# Fitting a nanobody to a ribonuclease P protein

A surface crowded with lysines and arginines poses a problem for any binder. Covering those charges strips away their water, so they need new partners, while the hydrophobic side chains between them call for close, nonpolar company. The ribonuclease P protein component from the Parcubacteria group presents just such a mixture.

Target sequence: MLAKKYRLAKEKDFKKIIASGRSFFSPSFRLRYLATNLDFSRLAVIVSAKISKKATVRNRLKRQMREIIRLNLKQIKPGYDILVYFKNQALGKDYHELEQEFISALKKLRLV

Starting nanobody (VHH): QVQLQESGGGLVQAGDSLRLSCTTSGSGFFLAAMGWFRQAPGEEREFGASILFDGDTDYADSVKGRFTISRDNAKNTVYLQMNSLKAEDTAVYYCAAISILDLIDRSDYKYWGQGTQVTVSS

Backbone model:
Amino acid sequence: MLAKKYRLAKEKDFKKIIASGRSFFSPSFRLRYLATNLDFSRLAVIVSAKISKKATVRNRLKRQMREIIRLNLKQIKPGYDILVYFKNQALGKDYHELEQEFISALKKLRLV
Amino acid sequence: QVQLQESGGGLVQAGDSLRLSCTTSGSGFFLAAMGWFRQAPGEEREFGASILFDGDTDYADSVKGRFTISRDNAKNTVYLQMNSLKAEDTAVYYCAAISILDLIDRSDYKYWGQGTQVTVSS
Repeated sequence: MLAKKYRLAKEKDFKKIIASGRSFFSPSFRLRYLATNLDFSRLAVIVSAKISKKATVRNRLKRQMREIIRLNLKQIKPGYDILVYFKNQALGKDYHELEQEFISALKKLRLV
Repeated sequence: QVQLQESGGGLVQAGDSLRLSCTTSGSGFFLAAMGWFRQAPGEEREFGASILFDGDTDYADSVKGRFTISRDNAKNTVYLQMNSLKAEDTAVYYCAAISILDLIDRSDYKYWGQGTQVTVSS
């Protein structure tokens, strides 16, 4: 769904964001982000088993968030690696609530 | 390959404390989360506690307030401090881990230790 160049996918890149990134906390998810030398941004979405034991529920949340990212990608400031980690409160949220919360978080971080 | 080794189990009295350790070894890996699970005789393995790469923790309701998970990245070690132990805490305690790439794709713990016995007498 999201084009490969915009996916944060390599272990070395995850090591960098985890070691040196910054975190932003919101009700439905945590963002971890790190500035890069790239002229575009890359994103990854994580849903842990503690949110739901059902893989179908976790995969639905992943697909929803990836679609939110895809539709808003051109608004996202280039040059960042961004890790989106879902929290339990996301289970009670619909697509539009998650989108609004995501965009609001990015605005607060000045990433949009 | 990630290898996990637990230590610190033993026999204690109800009300006592015990600290479990889990040391990781291996090369070419990065762990997104580590956790402690436990299995009482005749029961399925159940979640106890977890700690994420940035220090975020989670606990099963049965241990919340009594157990504390922590880590020491310099030693590649995760700890489970178990306070106010009860007879119902008797189980084999397993350390588990998942890489960031596996967490993105599946969300199930992939790497497991062999377990350490904790026995709490009344």

Every structure and outcome here comes from computation, not from an experiment. Residues are numbered sequentially along each chain, not by an antibody scheme.

At the start, the binder's CDR1 loop rests on target Lys15 and Ile18, CDR2 brings aspartates to target Arg30, and CDR3 covers target Phe14 and Ile46. All mutations are in the binder, and each mutant is compared with its parent, the best design so far.

## Around target Ser48 and Arg58

A33E+L103M+S107D is predicted to be a large improvement on the starting design. Binder Ala33 has no lasting contact, whereas Glu33 hydrogen-bonds to target Ser48. Met103 keeps leucine's place against target Ile46 and Ser48 and adds a backbone hydrogen bond to target Lys62. Asp107 trades serine's hydrogen bond to the target Val47 backbone for a salt bridge with target Arg58. Acids plausibly suit this basic surface, though no single mutation can take the credit. This mutant becomes the parent.

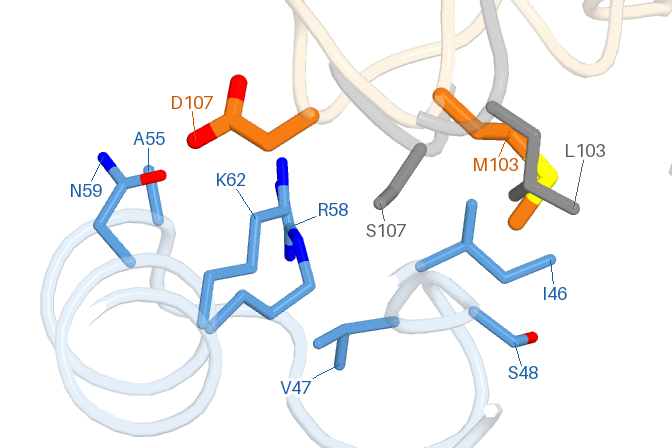
S107D and L103M near target Ile46, Ser48, Arg58 and Lys62, with old side chains gray, new ones orange and target residues blue. Here and below, any dashes link polar atoms that lie close in one sampled model; the text goes by what most predictions agree on, which may be fewer bonds.

For the binder carrying T57Q+M103N, predicted association is disfavored relative to the parent. Position 57 only grazes target Lys50 either way. Asn103 loses methionine's contacts with target Ile46, Ser48 and Lys62, and the binder shifts. A short amide is probably a poor cover for isoleucine.

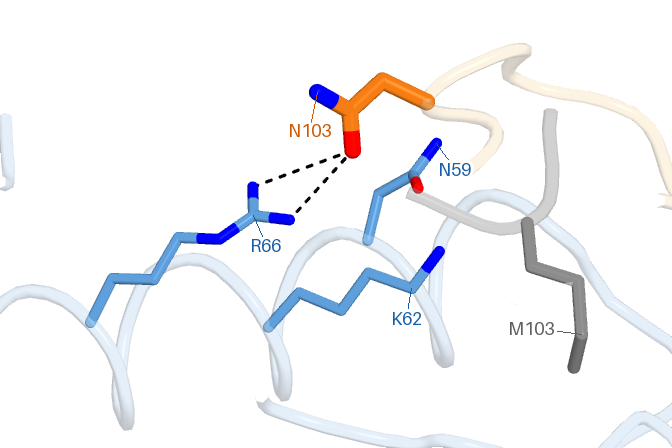
M103N near target Asn59, Lys62 and Arg66, with the old binder laid onto the new pose.

## From target Phe14 to Tyr85

When S50T+L52P+I100P is introduced, modelled binding is greatly weakened. In the parent, Ser50 skims target Lys50, Leu52 rests on target Tyr85, and Ile100 meets target Phe14 and Ile18. The mutant cannot be placed reliably. Proline restricts the backbone and removes its amide hydrogen, so distorted loops are one possible cause.

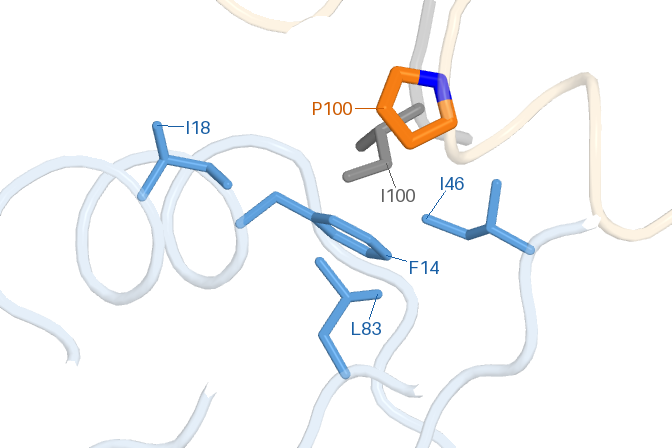
I100P with target Phe14, Ile18, Ile46 and Leu83.

The F29R+E33T+D56W mutations severely compromise predicted affinity. Position 29 stays marginal, but Thr33 loses the hydrogen bond to target Ser48. Binder Asp56 forms salt bridges with target Arg30, Lys50 and Lys87, whereas tryptophan simply lies against target Phe25, Arg30 and Lys87. Bulk seems a poor substitute for these polar links.

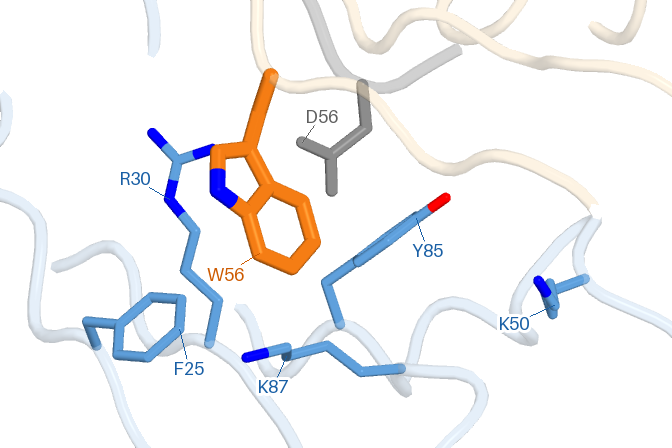
D56W among target Phe25, Arg30, Lys50 and Lys87.

D58N+Y109R is a predicted regression from the parent. Asn58 leans on target Lys50 as aspartate does, and position 109 has no steady partner before or after. Elsewhere, backbone hydrogen bonds appear while binder Ile100 leaves target Ile18. The contacts offer no clear explanation, though both mutations make the binder more positive against a basic target.

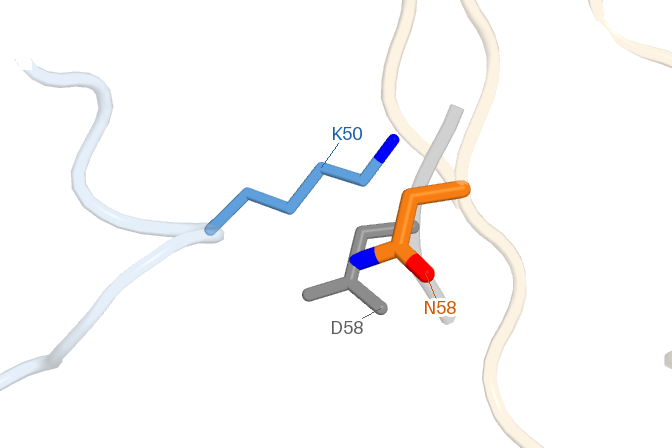
D58N beside target Lys50.

With F30L+L52F+I104V, computed association is less favorable than the parent's. Leu30 keeps target Lys15 but loses target Ile18 and a backbone hydrogen bond to target Glu11. Val104 retains target Phe14 but no longer reaches target Ile46. Phe52 adds contact with target Arg30, while binder Asp54 lets go of target Tyr85. The smaller side chains at 30 and 104 may leave the hydrophobic patch less well covered.

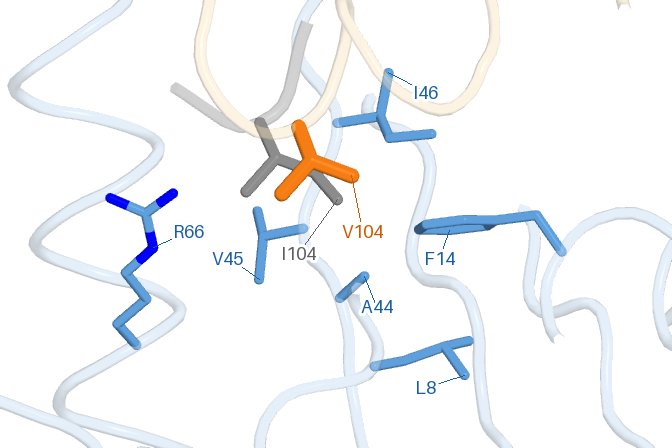
I104V near target Phe14, Ala44, Ile46 and Arg66.

## The loops and their charged surroundings

Introducing D54L+L101E+D107L weakens predicted binding drastically, and no dependable complex emerges. The leucines remove acids that pair with target Arg30 and Arg58, while Glu101 puts a charge where leucine touches target Ala9 and Phe14. Any of these could contribute.

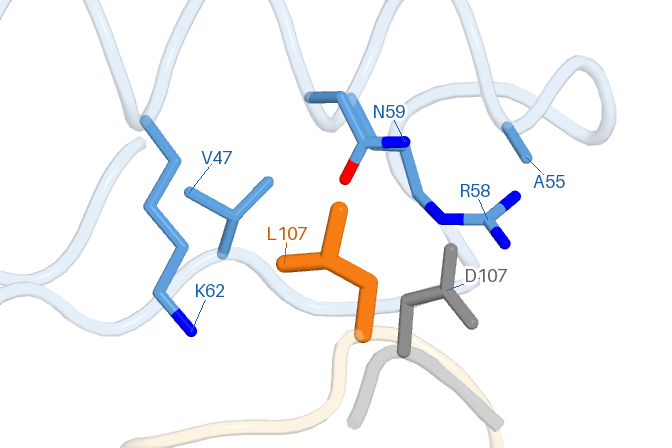
D107L with target Ala55, Arg58, Asn59 and Lys62.

The F29G+I100V+R106G mutations leave predicted affinity about the same, and the parent stays. Positions 29 and 106 only brush target Glu11 and Lys62, respectively, with or without their side chains. Val100 loses target Ile18 but holds target Phe14, suggesting some tolerance for a smaller hydrophobic residue.

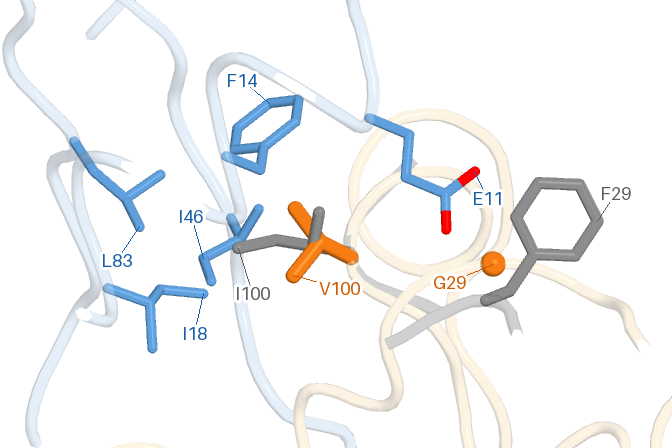
I100V and F29G near target Glu11, Phe14 and Ile18.

E33R+Y109H is computed to be a large step back, with no trustworthy placement on the target. Binder Tyr109 has no stable contact to lose, while Glu33 hydrogen-bonds to target Ser48. Reversing that charge near target Lys50 is the likelier problem, although it is not tested alone.

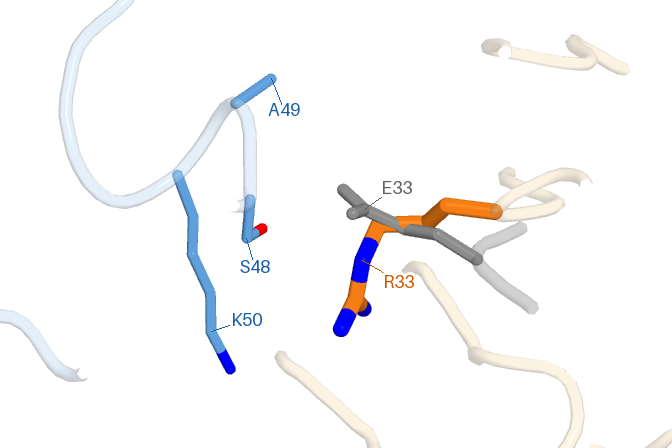
E33R beside target Ser48, Ala49 and Lys50.

For the binder carrying D58Q+R106K, predicted association is on par with the parent, which is retained. Gln58 loosens the contact with target Lys50, but binder Phe47 and Tyr109 settle against that lysine, perhaps compensating. Lys106 stays as peripheral as arginine.

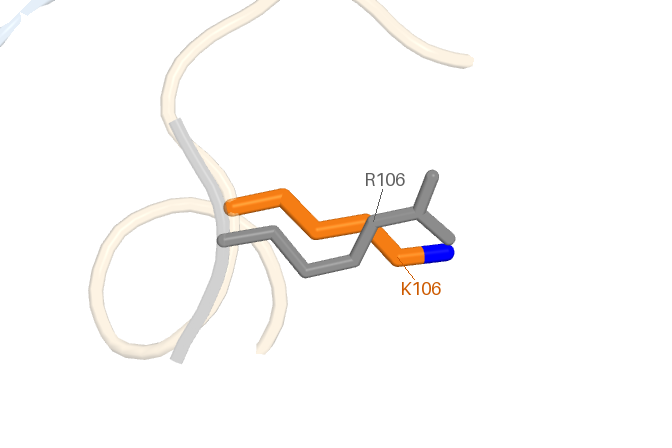
R106K, with no target residue close enough to draw.

When E33T+T57A+M103G enters the parent, binding is expected to be far weaker, and the bound arrangement becomes uncertain. Binder Thr57 has little contact to give up. Thr33 is probably too short to replace glutamate's bond to target Ser48, and Gly103 has no side chain to lay over target Ile46.

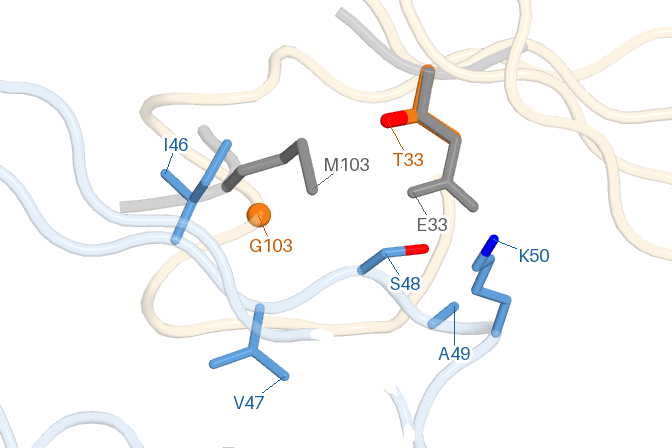
M103G and E33T near target Ile46, Ser48 and Lys50, with the mutant laid onto the parent's pose.

The D54M+M103I+D107Y mutations sharply reduce predicted affinity and leave no reliable structure to inspect. Neither Met54 nor Tyr107 can reproduce the parent's salt bridges to target Arg30 and Arg58. Ile103 remains hydrophobic but branches near the backbone, and its effect cannot be separated from the loss of charge.

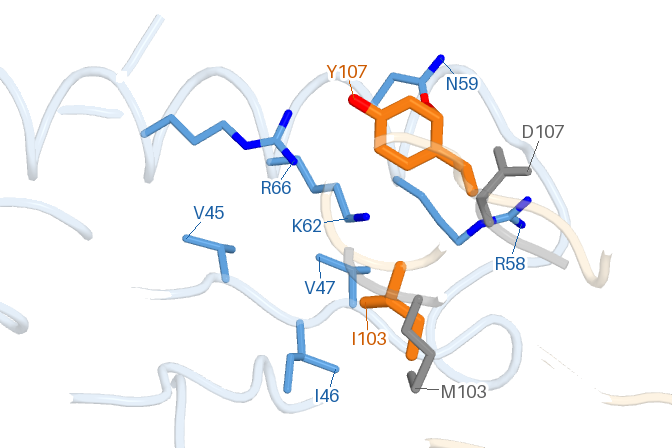
D107Y and M103I with target Ile46, Arg58, Lys62 and Arg66.

## The aromatic residues of CDR1 and CDR2

F53Q+D56G is a large predicted regression. In the parent, Phe53 nestles among target Ile18, Leu83 and Tyr85, and Asp56 pairs with target Arg30, Lys50 and Lys87. The mutant's position is unresolved, plausibly because CDR2 gives up hydrophobic and electrostatic support together.

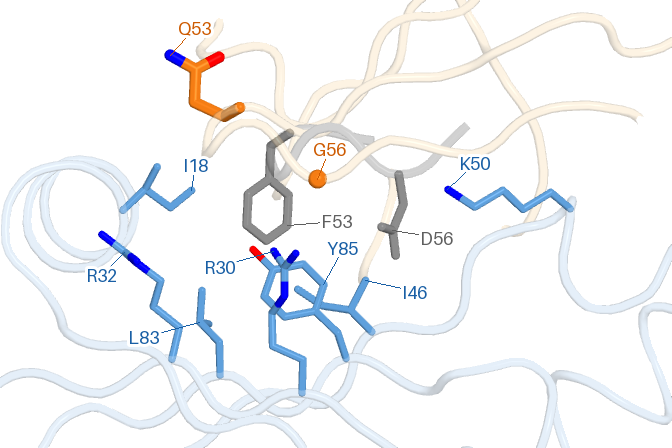
F53Q and D56G with target Ile18, Arg30, Lys50, Leu83 and Tyr85.

For F30Y+T57I+R106I, modelled association is disfavored relative to the parent. Tyr30 keeps target Ile18 but loses target Lys15 and the backbone bond to target Glu11. Positions 57 and 106 make little contact either way. Binder Asp54 also parts from target Tyr85, and binder Ile104 from target Ile46, so the cost may be spread across the interface.

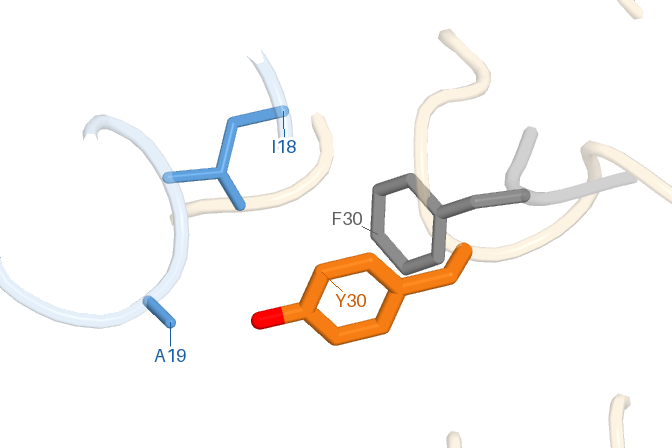
F30Y near target Ile18 and Ala19, with the old binder laid onto the new pose.

When F30L+E33Y is introduced, predicted binding is weakened. This time Leu30 preserves phenylalanine's contacts and adds target Phe14. Tyr33 touches target Ser48 without glutamate's hydrogen bond. That loss may explain the result, along with binder Asp54 and Ile104 slipping from their packing against target Tyr85 and Ile46.

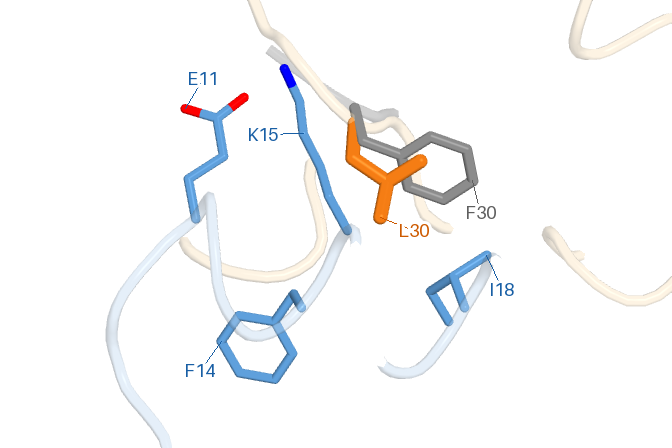
F30L among target Glu11, Phe14, Lys15 and Ile18.

## Target Glu11 and the Ile46 strand

The F29L+L101N mutations boost predicted affinity, and this mutant becomes the parent. Leu29 sits against target Glu11, which phenylalanine hardly reaches. Asn101 gives up leucine's packing with target Ala9 but stays on target Phe14. In later models it also hydrogen-bonds to target Glu11 and the target Ala9 backbone, suggesting that an amide suits this partly polar spot.

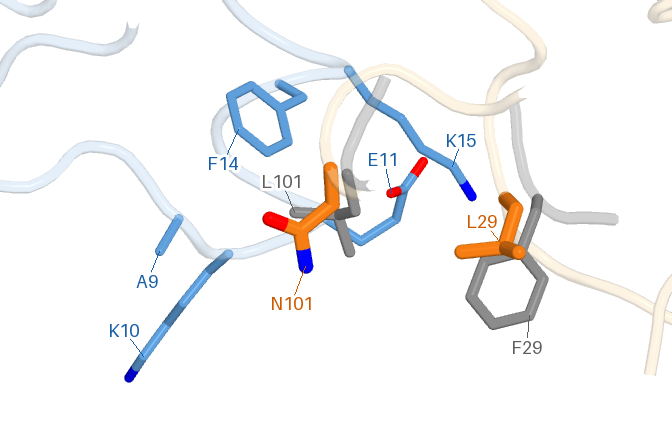
L101N and F29L near target Ala9, Glu11 and Phe14.

L52F+D105E+R106D is a predicted improvement and is carried forward. Where Leu52 meets only target Tyr85, Phe52 also spans target Ile46 and Ser48. Position 105 remains out of steady contact, and Asp106 loses a backbone bond to target Lys62, while binder Asp54 gains a salt bridge with target Lys87. Broader packing or greater negative charge could help. L52F also appears in the weaker F30L+L52F+I104V, so the ring alone guarantees nothing.

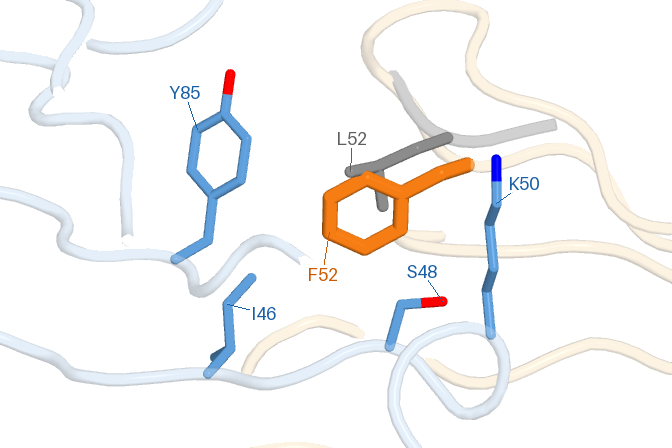
L52F with target Ile46, Ser48, Lys50 and Tyr85.

For the binder carrying E33Y+N101R+M103F, predicted association is strongly disfavored, and no convincing complex forms. Larger side chains replace the hydrogen-bonding Glu33 and Asn101, and a rigid ring replaces Met103, which lies along target Ile46, Val47 and Ser48. Crowding and lost hydrogen bonds are both plausible causes.

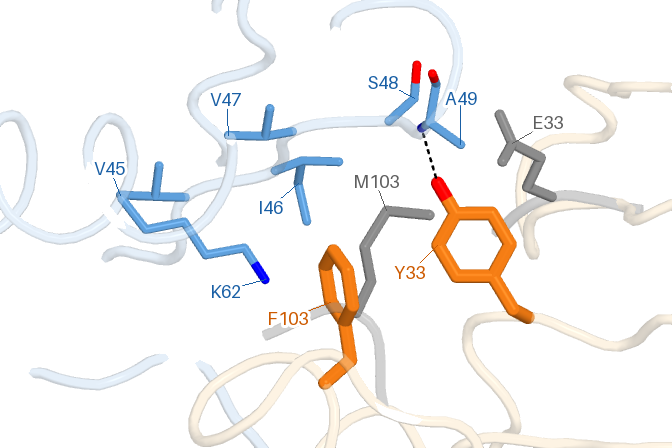
M103F and E33Y near target Ile46, Val47, Ser48 and Lys62.

## The whole interface

The best design carries F29L+A33E+L52F+L101N+L103M+D105E+R106D+S107D and is predicted to bind far better than the start.

Final sequence: QVQLQESGGGLVQAGDSLRLSCTTSGSGLFLAEMGWFRQAPGEEREFGASIFFDGDTDYADSVKGRFTISRDNAKNTVYLQMNSLKAEDTAVYYCAAISINDMIEDDDYKYWGQGTQVTVSS

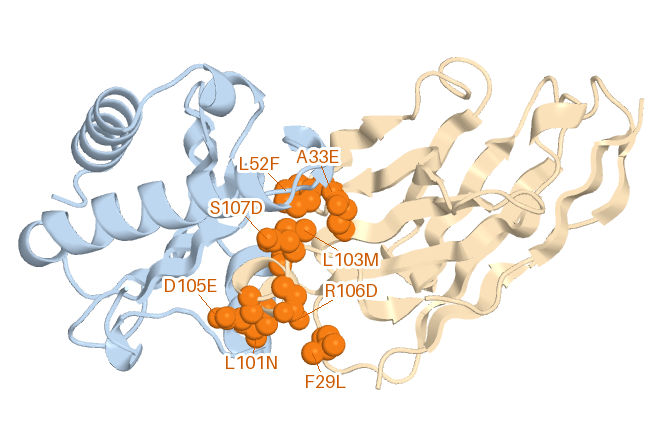
The final complex, with the target pale blue, the binder pale orange and side chains that differ from the start as orange spheres.

The predictions favor a hydrophobic center bordered by acids, although grouped mutations make each position's preference an inference. In the center, binder Phe30, Phe52, Phe53, Ile100, Met103 and Ile104 cover target Phe14, Ile18, Ile46, Leu83 and Tyr85. Flexible methionine appears well suited to 103, since every mutant replacing it fares worse. Beside target Glu11, the favored pair is binder Leu29 and Asn101.

Among the binder's acids, Glu33 hydrogen-bonds to target Ser48. In the final model, binder Asp54, Asp56 and Asp58 engage the target's Lys50, Lys53 and Lys87 between them, while binder Asp107 now pairs with target Lys62 and binder Asp108 with target Arg58. Binder position 106 is comparatively permissive.

The predictions argue against removing the acids at 33, 54, 56 and 107, adding positive charge, putting prolines at 52 and 100, or trading the central hydrophobic side chains for polar ones or glycine. They favor keeping the target's hydrophobic patch covered and giving its lysines and arginines carboxylate partners.